Mutating a nanobody against a bacterial response regulator

The target is a response regulator from the Terrabacteria group, possibly just one domain of it. Its site combines a helical face, a strand and neighbouring loops.

Target sequence: MKSGDFAGVPRGRSVALVSDDLMFASQLQAAMRRARGSFALVVGDAVPQVTTLFVDLNTDPARRLELVATLRTQRPFLEIIGFCHHADRELRRRALALGATRVVNNGALQRVALRLAGVQIGETS

Starting nanobody: EVQLVESGGGLVQTGDSLRLSCAASGSDFPFIIMAWFRQAPGKQRELVARVDDGLNTKYADFAKVRFTISRDTAKQTVYLQMSSLRPEDTAVYYCAVVVLELLYWGQGTQVTVSS

Numbering runs sequentially along each chain, not by an antibody scheme. All structures and effects on binding here are computed, not measured.

At the start, the binder's framework residues Phe37, Arg45 and Trp105 lie against the target's helix around Met23. Its CDR3 loop spans that helix and the strand from Phe39 to Val42, while its Arg50 forms a salt bridge with the target's Asp20. Each trial mutates the working design, the best binder so far.

Is the L102Q variant worse at binding? No, it is predicted to be far better. In CDR3, Leu102 rests against the target's Phe39, whereas glutamine hydrogen-bonds to that residue's backbone. A polar partner may suit this part of the strand better than a hydrocarbon. L102Q enters the working design.

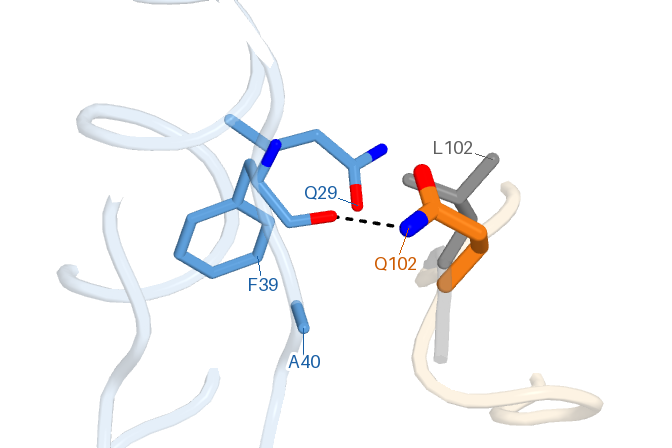
L102Q, with the old side chain gray, the new one orange, and the target's Gln29, Phe39 and Ala40 blue. These views use one predicted model apiece and draw its polar contacts as dashes; a bond that most other predictions lack is treated as absent in the text.

Does I32E make the binder less sticky? No, the model finds it about equally sticky. Isoleucine and glutamate both lie against the target's Val43, so this CDR1 contact seems not to require a hydrophobic residue. The working design stays.

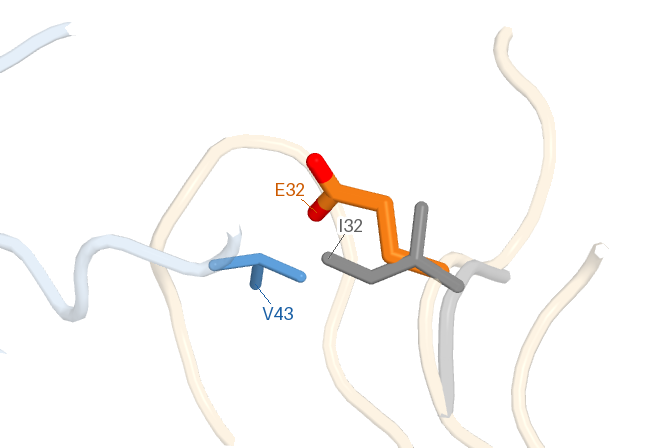
I32E beside the target's Val43.

If only improvements count, does F29Y/G54K qualify? It does; predicted binding goes up. Neither binder position, in CDR1 and CDR2 respectively, touches the target steadily before or after, so contacts do not explain the gain. Both mutations are carried forward, their separate effects unknown.

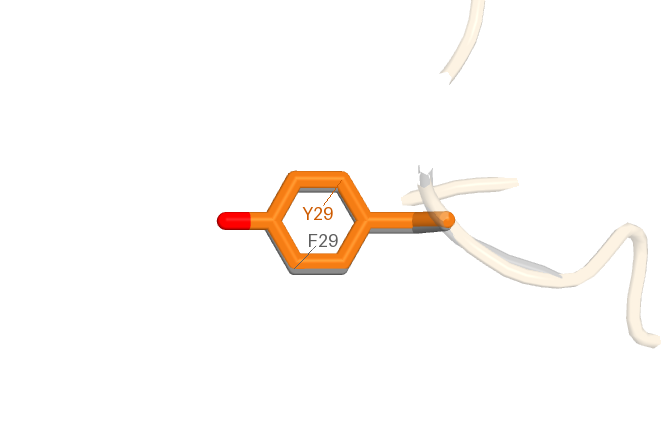
F29Y, with no target residue close enough to be drawn.

Does E101N help, hurt or do neither? It is computed to be neutral, and is not kept. Like glutamate, asparagine in this CDR3 position touches the target's Ala40 and pairs backbone to backbone with Leu41. It adds a hydrogen bond to Leu41's backbone but stops packing on that residue, and the binder's Leu103 loses the target's Leu22. These changes may cancel.

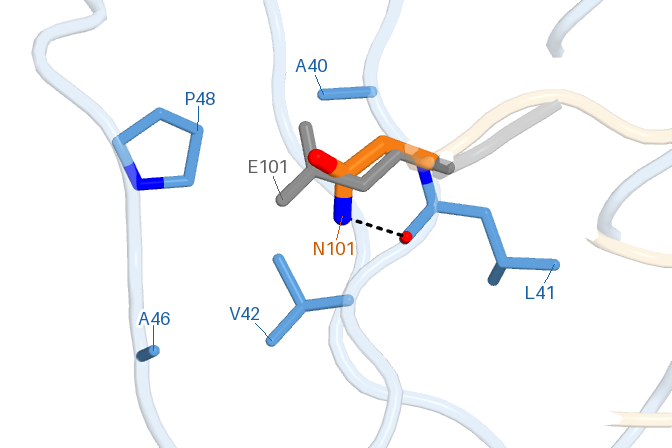
E101N with the target's Ala40, Leu41, Val42, Ala46 and Pro48.

Is the Q102H variant a stronger binder? No, it is predicted to be weaker. Histidine keeps the hydrogen bond to the target's Phe39 and adds contact with Gln29. However, the binder's Glu101 stops packing on the target's Leu41, and its Leu103 on Ala25. The rigid ring may unsettle its neighbours.

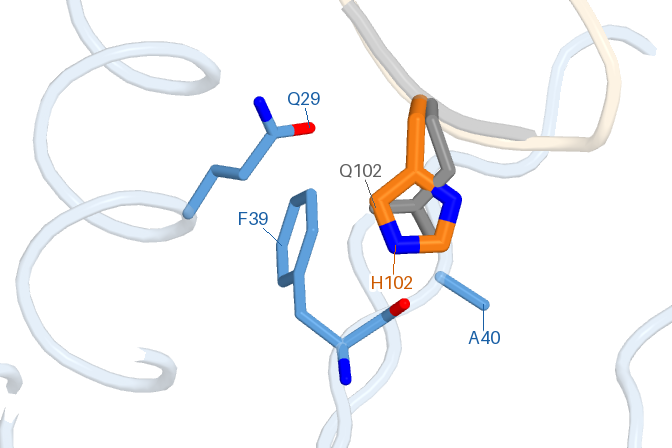
Q102H with the target's Gln29, Phe39 and Ala40.

Would dropping I32F/K58R mean missing a better binder? No, modelled binding declines. Phenylalanine touches the target's Val43 as isoleucine does, and arginine in CDR2 makes a salt bridge with the target's Asp20, where lysine has no steady contact. The contacts do not explain the decline, and neither mutation can be blamed individually.

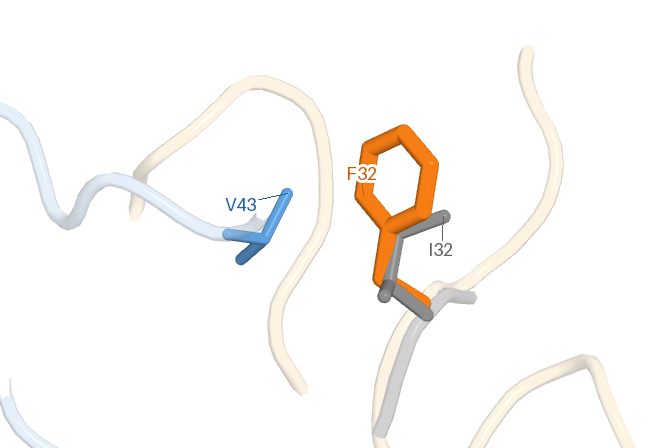
I32F beside the target's Val43.

Does E101Q/Q102L worsen binding? No, the prediction is about equivalent, so nothing is carried forward. The binder's Gln101 keeps the backbone pairing with the target's Leu41 but no longer packs on it. Leu102 trades the hydrogen bond for packing on the target's Gln29 and Phe39. Given the first trial, this is surprising: glutamine's advantage at 102 may depend on its surroundings.

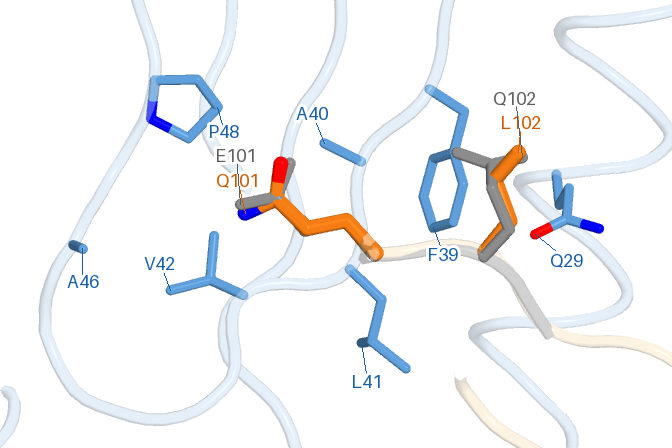
E101Q/Q102L with the target's Gln29, Phe39 to Val42, Ala46 and Pro48.

With I32F/A35V/L103Y, does the binder become less sticky? Yes, far less by prediction, and the model cannot place it reliably. In the working design, CDR3's Leu103 nestles against the target's Leu22, Ala25 and Ser26, while CDR1's Ile32 touches Val43 and its Ala35 grazes Leu22. All three replacements are bulkier, so crowding is plausible, but this trial cannot say where.

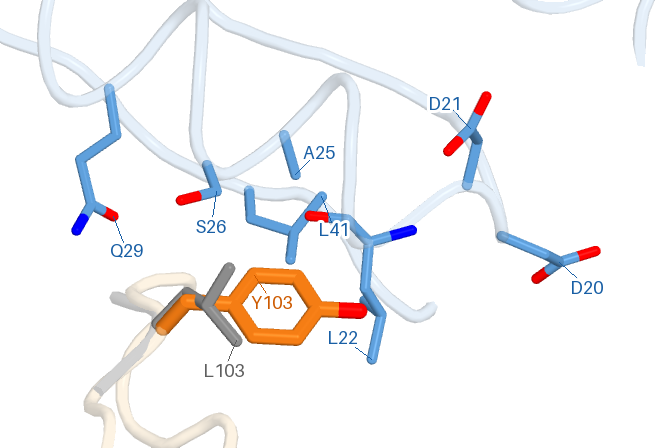
L103Y, laid onto the earlier design's pose, with the target's Leu22, Ala25, Ser26 and neighbours.

Does I33L/R50G/L103K count as an improvement? It does not; computed binding falls sharply, with no dependable binding arrangement. Glycine removes the CDR2 arginine that reaches the target's Asp20, and lysine brings a charge to the largely nonpolar patch on the helix. Either could be costly. The binder's Ile33 only brushes the target's Leu22, and its mutation's share is unknown.

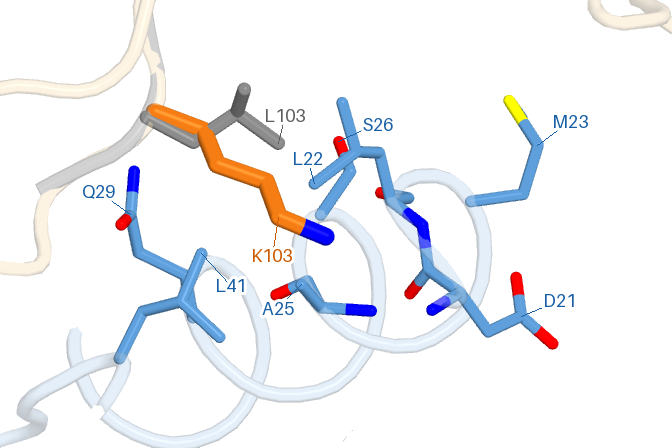
L103K, laid onto the earlier design's pose, with the target's Leu22, Ala25, Ser26 and neighbours.

How does L55G/Q102L rate? It is predicted to hurt greatly. Leu102 touches the target's Gln29 but gives up the hydrogen bond to Phe39. Position 55 has no steady target contact with either residue, though glycine could loosen CDR2. Since Q102L is tolerated alongside E101Q, the lost bond may not be the whole story.

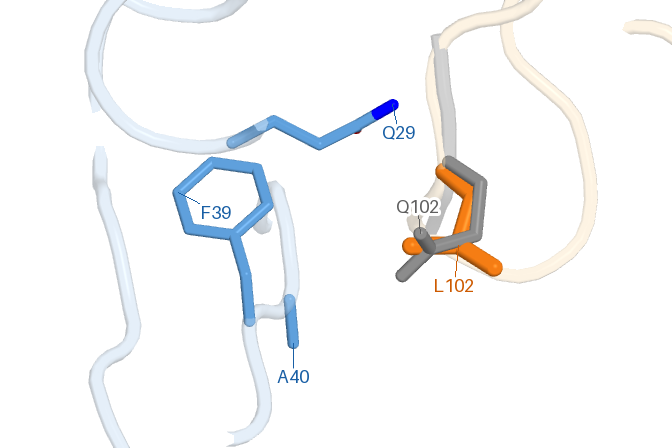
Q102L with the target's Gln29, Phe39 and Ala40.

Does Q102I/L103Q bind more strongly? No, it is expected to be much weaker, and its position on the target becomes uncertain. The pair reverses the local chemistry: isoleucine's side chain cannot hydrogen-bond to the target's Phe39, and glutamine puts a polar amide where leucine meets the helix. Either mismatch could be responsible.

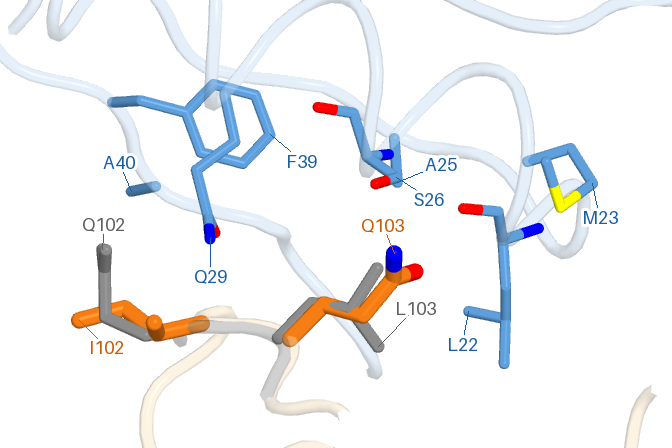
Q102I/L103Q, laid onto the earlier design's pose, with the target's Leu22, Ala25, Gln29, Phe39 and neighbours.

Would leaving out L103Y on its own forfeit a better binder? No, predicted binding drops steeply, and no reliable complex emerges. Leucine's place against the target's Leu22, Ala25 and Ser26 is probably too confined for a tyrosine ring. This mutation alone could account for the earlier I32F/A35V/L103Y result.

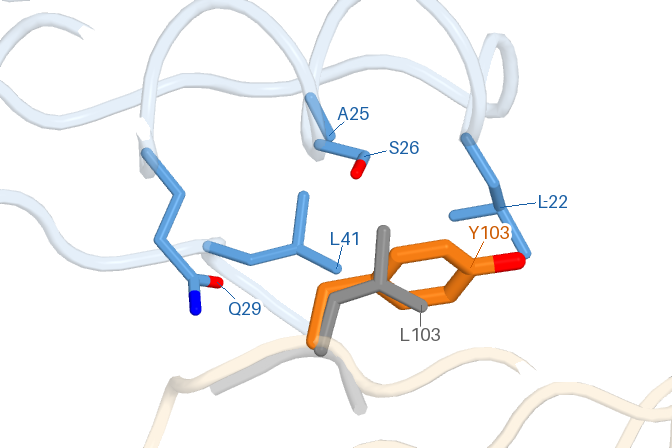
L103Y with the target's Leu22, Ala25, Ser26, Gln29 and Leu41.

Is I32V/R50Y/K58I a worse binder? Yes, far worse in the model. Val32 still touches the target's Val43, and position 58 remains without steady contact. Tyr50, however, loses arginine's packing and hydrogen bond with the target's Asp20, and the binder's Leu103 slips off Leu22. Removing a positive partner from the acidic Asp20 is a likely cause, though it is not isolated.

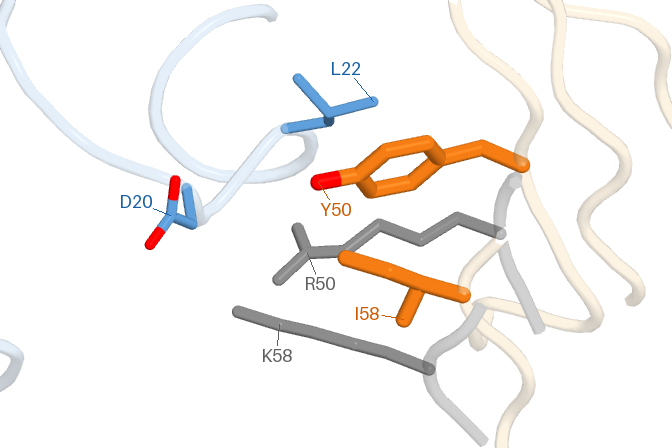
R50Y/K58I with the target's Asp20 and Leu22.

Does L103E reduce stickiness? Yes, it is predicted to do so drastically, leaving no trustworthy placement. Burying a carboxylate where leucine meets the target's Leu22 and Ala25 would strip away its water with no positive partner to compensate, which probably explains the loss.

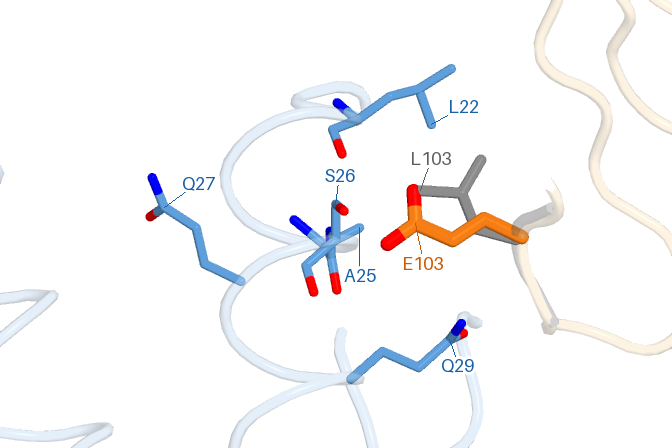
L103E, laid onto the earlier design's pose, with the target's Leu22, Ala25, Ser26, Gln27 and Gln29.

Does V98F earn a place among the improvements? No, modelled binding goes far down, and the binder's placement is doubtful. In CDR3, the compact Val98 sits against the target's Leu41. Phenylalanine is also hydrophobic, so size or shape is the likelier problem.

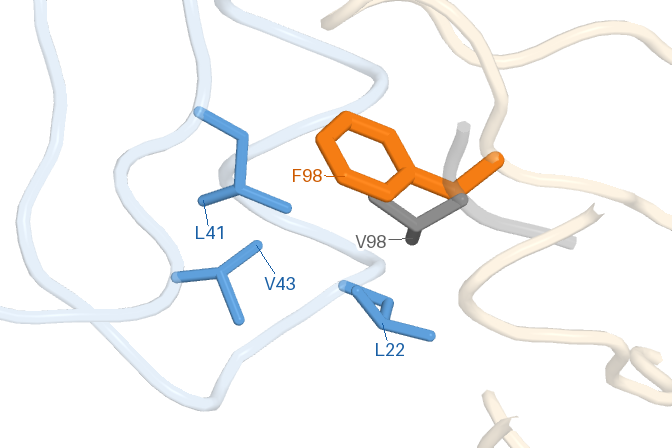
V98F with the target's Leu22, Leu41 and Val43.

Is L103A helpful, harmful or neutral? It is computed to be very harmful. Alanine keeps the backbone hydrogen bond to the target's Gln29, and the binder's Gln102 gains contact there, but the packing on Leu22, Ala25 and Ser26 disappears. With the tyrosine and glutamate results, this suggests the patch needs filling by a nonpolar side chain of about leucine's size.

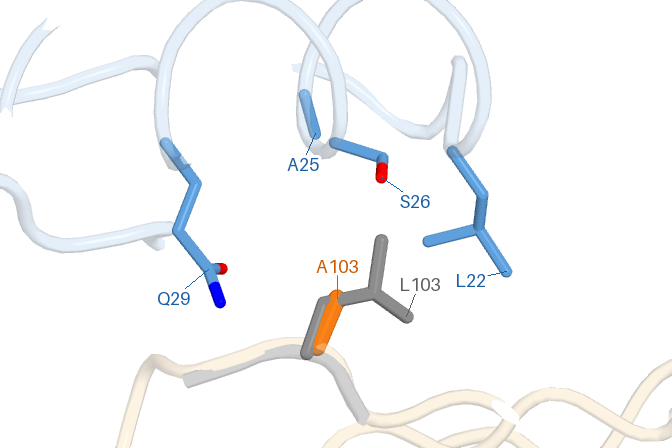
L103A with the target's Leu22, Ala25, Ser26 and Gln29.

Is the D52S/Q102L variant stronger? No, the prediction is far weaker. Leu102 again replaces the hydrogen bond to the target's Phe39 with packing. Neither aspartate nor serine at CDR2 position 52 contacts the target steadily, so any effect there is probably indirect. The two contributions cannot be separated.

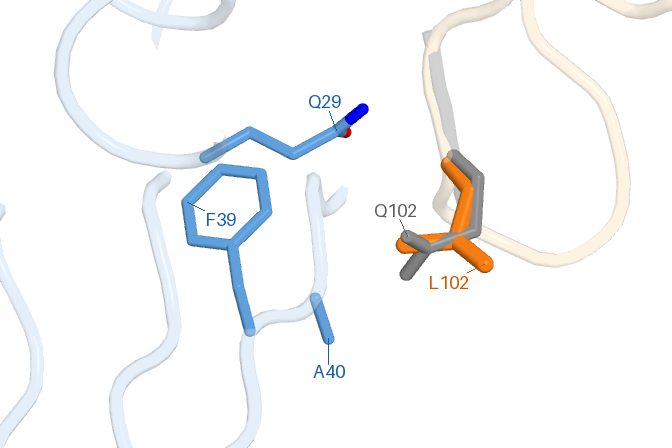
Q102L with the target's Gln29, Phe39 and Ala40.

Would passing over I32E/I33V/E101Y mean missing a better binder? Yes, it is predicted to bind better, and all three mutations are kept. Tyr101 retains glutamate's contacts with the target's Ala40 and Leu41, extends to Val42 and Pro48, and hydrogen-bonds to Ala46's backbone. The binder's Val33 and Val98 now pack on the target's Val43, which Glu32 only skims. Tyrosine's broad ring and polar tip plausibly suit this mostly nonpolar surface, but no trial tests it alone.

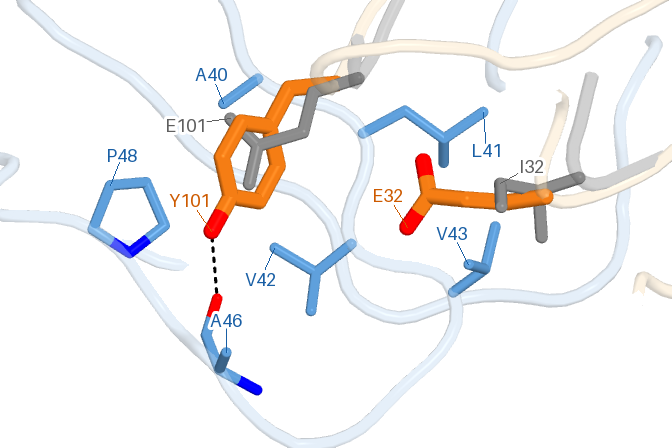
E101Y and I32E with the target's Ala40 to Val43, Ala46 and Pro48.

The best design overall carries F29Y/I32E/I33V/G54K/E101Y/L102Q. It is predicted to bind far better than the start, with a confidently modelled interface.

Final nanobody: EVQLVESGGGLVQTGDSLRLSCAASGSDYPFEVMAWFRQAPGKQRELVARVDDKLNTKYADFAKVRFTISRDTAKQTVYLQMSSLRPEDTAVYYCAVVVLYQLYWGQGTQVTVSS

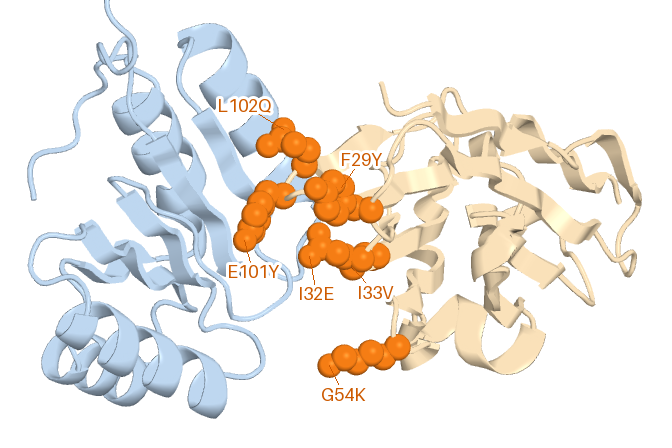
The final complex, with the target pale blue, the binder pale orange and side chains that differ from the start as orange spheres.

On the target's helix, the predictions favor leucine at binder position 103, covering Leu22, Ala25 and Ser26. The binder's Phe37, Arg45 and Trp105, never varied here, surround the target's Met23. Along the strand, they favor compact Val98 against Leu41, backbone pairing from position 101, and glutamine at 102 bonding to Phe39's backbone, although that preference depends on context. Tyr101 reaching the target's Pro48 and Val33 meeting its Val43 are favored as part of a combination, and Arg50 appears worth keeping opposite the target's Asp20.

The predictions argue against aromatic, charged or very small residues at binder position 103, phenylalanine at 98, histidine at 102 and, less certainly, loss of the arginine at 50. They favor side chains that fit each patch while leaving their neighbours' packing intact.